The binder covers a surface of elongation factor 1-beta from Candidatus Pacearchaeota made mostly of strands and their connecting loops, where nonpolar side chains lie near small polar and acidic ones. The binder is a nanobody with three variable loops, CDR1 to CDR3, and both chains are numbered sequentially rather than by an antibody scheme.

Target sequence: MIIAQLKVMPSSPEDDLTKIESNVTKKLEELEAKLHKNERQPIAFGLNALIFTILWPDKRSLDIVEEEIAKIDNVQSAEIIDARRAVG

Starting binder: EVQLVESGGGLVQTGGSLRLSCTASGSNIEVIVEGWYRQVPGTQYELVAGIFRNGLPLYEDSVKGRFTISRDNAKNTLYLQMNSLKPEDTGMYYCAGIFRRVGDVSWGQGTQVTVSS

All structures and binding outcomes here come from prediction, not measurement.

At the start, binder residues V33, Y37, L47, L58 and A96 surround the target's F45. The binder's I32 and I98 meet target M9, its F52 rests against the loop holding target P13, and its R100 and R101 form salt bridges with target E79. Mutations always refer to the binder.

## Round 1: F52Y

With F52Y, the binder likely ranks below the starting design. In CDR2, F52 lies against the target's S12, P13 and L47, whereas the tyrosine variant cannot be placed reliably. The added hydroxyl may lack room or a hydrogen-bonding partner.

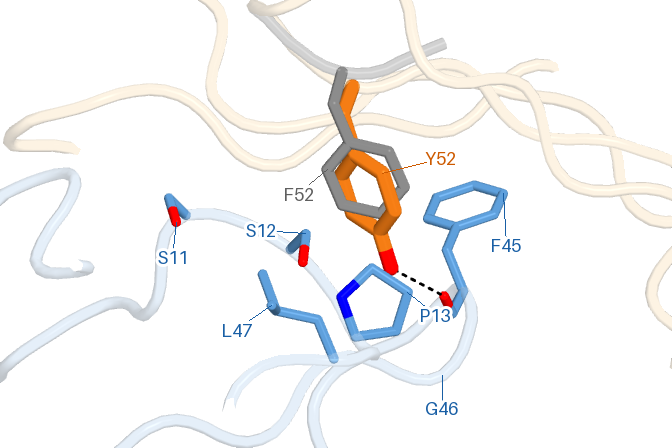
F52Y near target S12, P13 and L47, with the old side chain gray, the new one orange and target residues blue. The close-ups each come from a single predicted structure, whose polar contacts are dashed; a bond that most other predictions lack is treated as absent in the text.

## Round 2: R101G

Predicted affinity after R101G stands level with that of the starting design. This CDR3 position loses its salt bridge and packing with target E79 but keeps its backbone hydrogen bond there, which needs no side chain. The mutation is not kept.

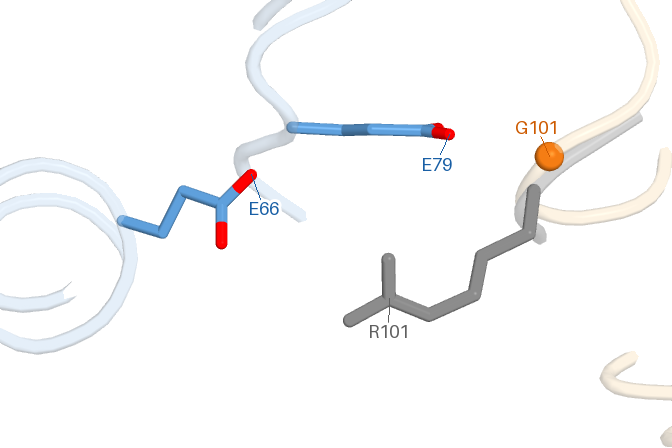
R101G with target E66 and E79.

## Round 3: G35W/A96L

Once G35W/A96L is made, the modelled interaction is severely undermined. G35 in CDR1 grazes target F45, and A96 in CDR3 sits against it. Enlarging both leaves no dependable model of the complex, perhaps because the space for that ring is filled.

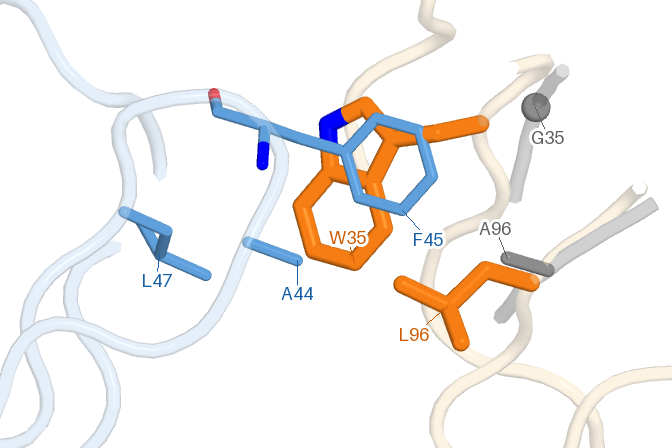
G35W/A96L laid onto the earlier design's pose, beside target A44, F45 and L47.

## Round 4: L58R

The binder carrying L58R is predicted to underperform the starting design. L58 in CDR2 offers target F45 a nonpolar surface, which a charged arginine probably replaces poorly. The variant's position on the target is uncertain.

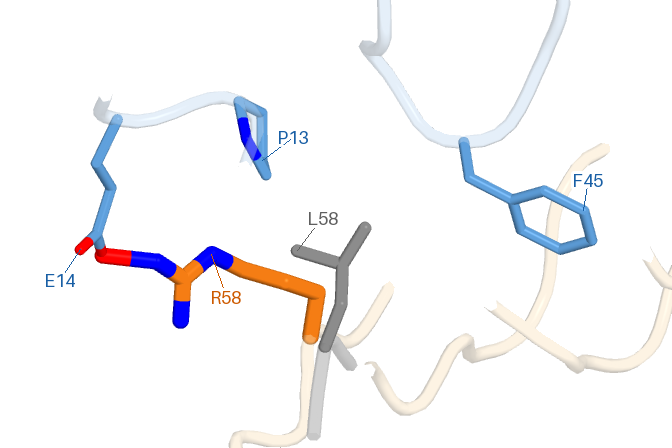
L58R with target P13, E14 and F45.

## Round 5: E34T/R53A

The E34T/R53A variant gains a great deal of predicted affinity and becomes the best design so far. Position 34 in CDR1 still only brushes target F45, while shortening R53 in CDR2 gives up most of its contact with target Q76.

Elsewhere, binder V33 reaches target L47, binder G103 loses its backbone hydrogen bond to target K7, and binder R101 now forms its salt bridge with target E66 instead of E79. Shedding two charged side chains may let the loops settle better, but neither mutation can be credited separately.

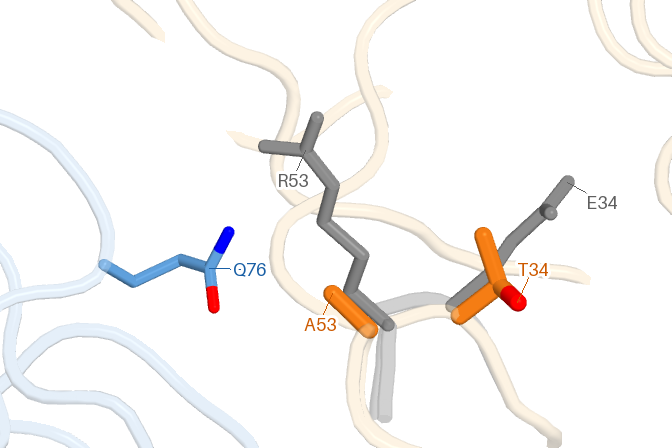
E34T/R53A with target Q76.

## Round 6: A53Y/A96W

With A53Y/A96W, the binder likely ranks far below the best design so far. Large rings replace one alanine near target Q76 and another against target F45, and no reliable complex emerges. Crowding at position 96 would fit round 3, though both rounds include a second mutation.

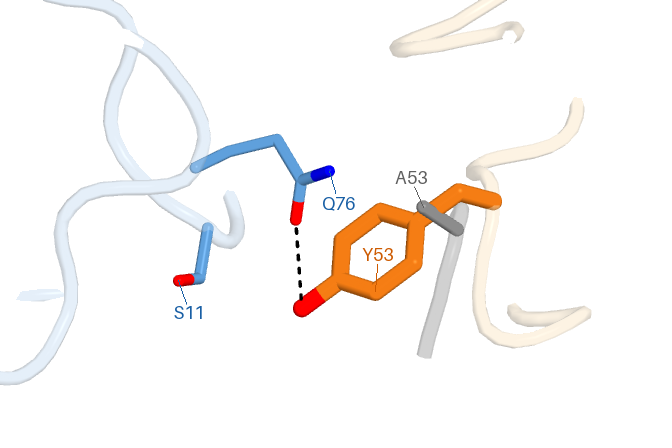
A53Y with target S11 and Q76.

## Round 7: R101G

Predicted affinity after R101G, now on the E34T/R53A background, stands far below that of the best design so far. The backbone hydrogen bond to target E79 survives, but the packing there and the salt bridge to target E66 disappear. Binder V33 also leaves target L47, while binder G103 regains target K7. The contrast with round 2 suggests that this arginine matters more once it pairs with E66.

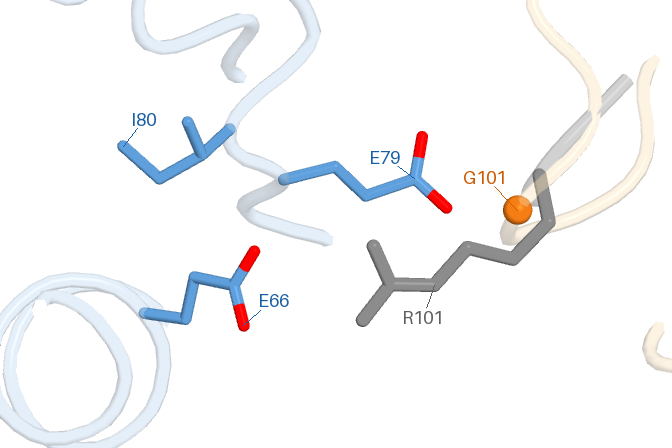
R101G with target E66, E79 and I80.

## Round 8: F52L/R100D

Once F52L/R100D is made, the modelled interaction is weakened. Leucine keeps the target's S12 and P13 but falls short of its L47. Aspartate loses the arginine's contact with target S77 and brings negative charge toward an acidic patch. Despite new contacts elsewhere, binder I32 and I98 leave target M9 and binder L58 leaves target F45, so thinner nonpolar packing may contribute.

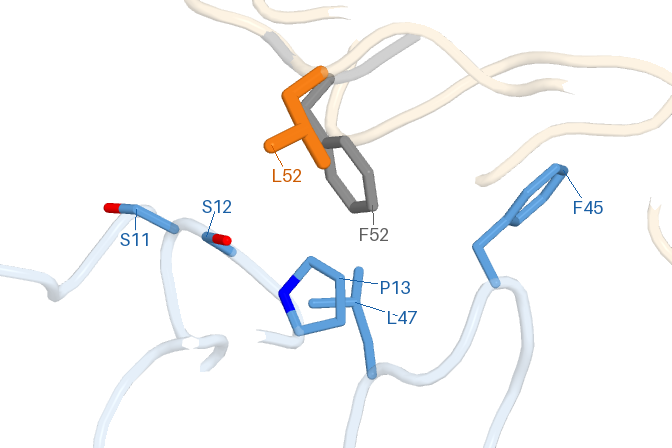
F52L with target S12, P13, F45 and L47.

## Round 9: R101G/D104G

The binder carrying R101G/D104G is predicted to match the best design so far, and is not kept. G101 again retains only the backbone bond to target E79, and position 104 has no lasting target contact before or after. This time, however, binder R100 takes over the salt bridge to target E66 and leans against E79. Compared with round 7, D104G makes up the loss, possibly by removing a competing negative charge or loosening CDR3.

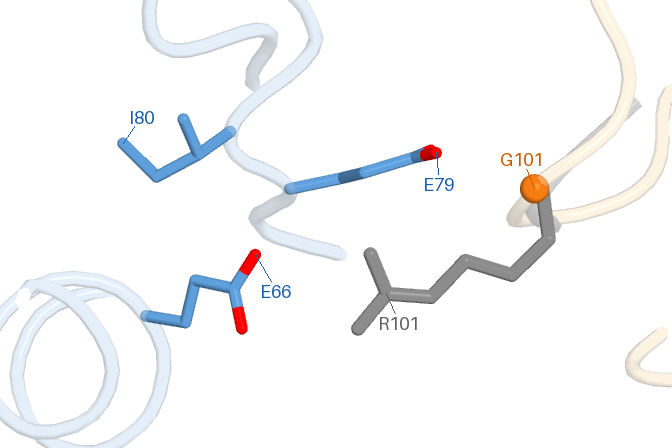
R101G with target E66, E79 and I80.

## Round 10: G97F/R100K

The G97F/R100K variant loses much of its predicted affinity. G97 in CDR3 skims target F45, but the phenylalanine finds no stable contact. K100 touches target Q76 and forms a backbone hydrogen bond with S77. Although other contacts appear, binder F52 loses target S12, I98 loses target M9, and R101 loses its bridge to target E66, suggesting an unfavorable shift of the loops.

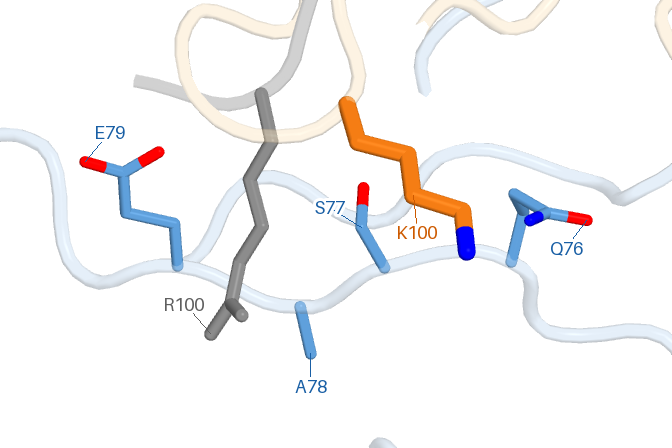
R100K with target Q76, S77, A78 and E79.

## Round 11: L56F/I98S

With L56F/I98S, the binder likely ranks far below the best design so far. In CDR2, F56 reaches the target's P13 and E14, where leucine only grazed S12. In CDR3, serine gives up the isoleucine's packing against target M9 and most of it against I43. The salt bridge to target E66 also goes. These losses plausibly outweigh the added ring.

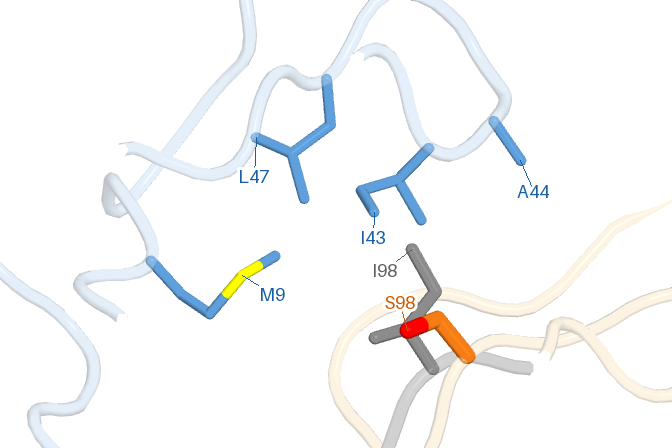
I98S with target M9, I43, A44 and L47.

## Round 12: G35R/G103R

Predicted affinity after G35R/G103R stands far below that of the best design so far. The glycines lightly touch target F45 and K7 respectively, and the variant cannot be positioned with confidence. R35 may crowd the ring, as suspected for tryptophan in round 3, and R103 may be repelled by the lysine.

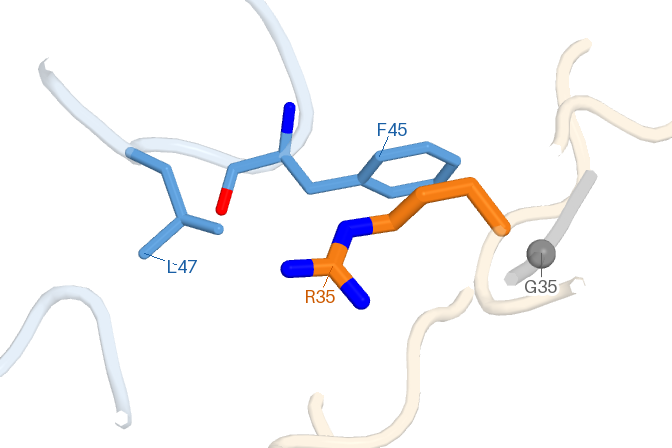
G35R laid onto the earlier design's pose, beside target F45 and L47.

## Round 13: N54I

Once N54I is made, the modelled interaction is strengthened, and this becomes the best design so far. In CDR2, asparagine scarcely reaches target S11, whereas isoleucine fits against it. Binder F52 also gains contact with target F45. A branched, nonpolar side chain appears to seat this loop more closely.

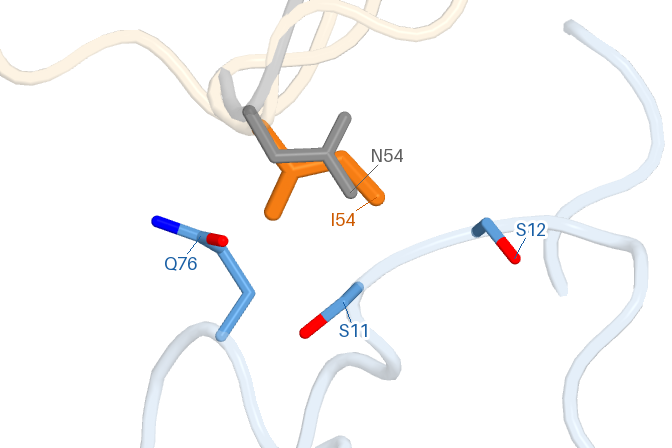
N54I with target S11, S12 and Q76.

## Round 14: R100L/G103D

The binder carrying R100L/G103D is predicted to underperform the best design so far. Leucine makes only glancing contact with target S77 and E79, and D103 puts a negative charge close to E79. Repulsion and poorer packing may both count, even though binder R101 gains a salt bridge to E79.

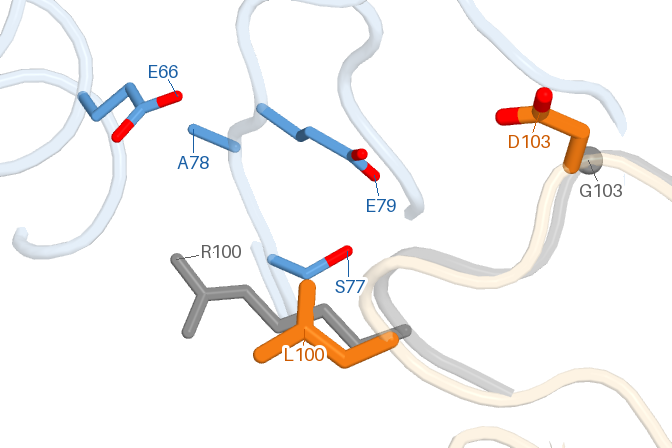
R100L/G103D with target E66, S77, A78 and E79.

## Round 15: L56I/L58I

The L56I/L58I variant loses predicted affinity. Position 56 keeps only a faint contact with target S12, and I58 still meets target F45, but binder F52 no longer does. Moving the side-chain branch nearer the backbone may disturb CDR2 despite the unchanged hydrophobic character.

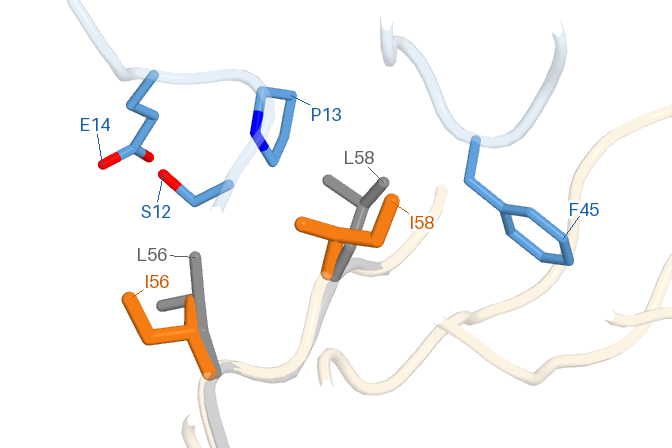
L56I/L58I with target S12, P13, E14 and F45.

## Round 16: I54H

With I54H, the binder likely ranks far below the best design so far. Histidine trades packing against target S11 for a hydrogen bond to its backbone. Binder F52 and L58 both leave target F45, although binder I98 reaches it and R101 bridges to target E79. As in round 13, nonpolar packing seems to serve position 54 better than a polar group.

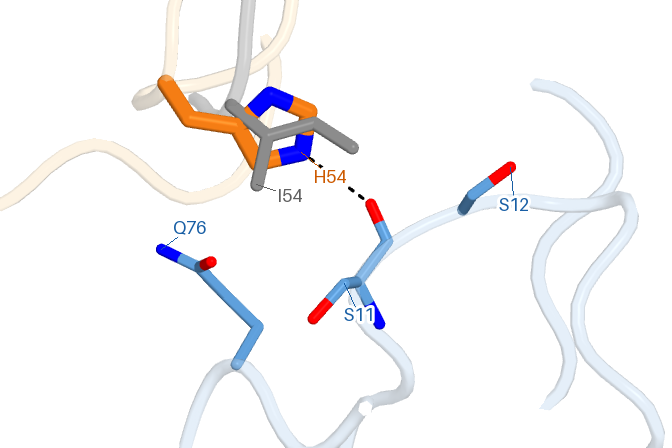
I54H with target S11, S12 and Q76.

## Round 17: T34I

Predicted affinity after T34I stands level with that of the best design so far, so threonine stays. Either side chain only brushes target F45, which may explain the tolerance. A new salt bridge between binder R100 and target E79 brings no evident benefit.

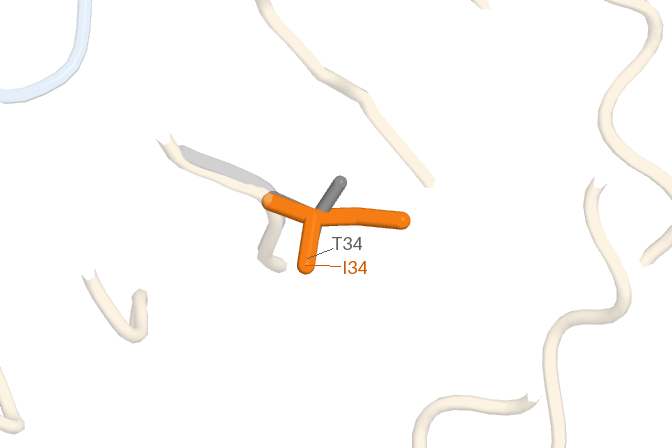
T34I, with no target residue close enough to be drawn.

## What the target wants

The best design overall carries E34T/R53A/N54I. It is predicted to bind far better than the start, with a confidently modelled interface.

Final binder: EVQLVESGGGLVQTGGSLRLSCTASGSNIEVIVTGWYRQVPGTQYELVAGIFAIGLPLYEDSVKGRFTISRDNAKNTLYLQMNSLKPEDTGMYYCAGIFRRVGDVSWGQGTQVTVSS

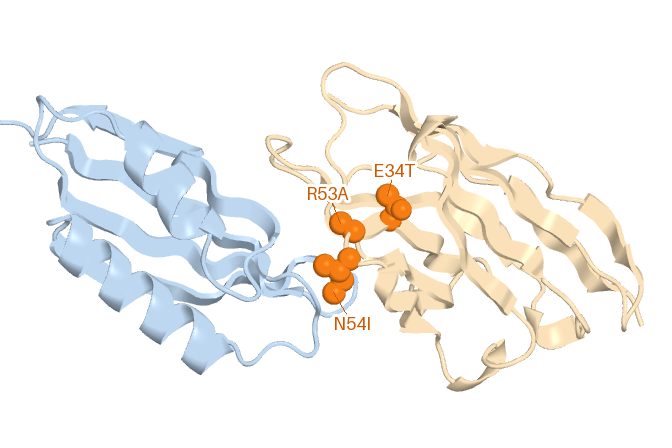
The final complex, with the target pale blue, the binder pale orange and side chains that differ from the start as orange spheres.

The predictions favor a nonpolar enclosure for target F45, built from binder V33, Y37, L47, F52, L58 and A96, with Y37 also hydrogen-bonding to its backbone. They favor keeping binder I32 and I98 against target M9, phenylalanine at 52 along the P13 loop, and isoleucine at 54 against target S11. Threonine at 34 with alanine at 53 is preferred to the original charged pair, and isoleucine also serves at 34.

At the acidic edge, they favor a CDR3 arginine paired with target E66, normally R101, alongside the backbone bond from position 101 to target E79. They disfavor tyrosine at 52, histidine at 54 and arginine at 58. On the less direct evidence of paired mutations, they also argue against bulk at binder positions 35, 96 and 97, a small polar residue at 98, and negative charge at 100 or 103.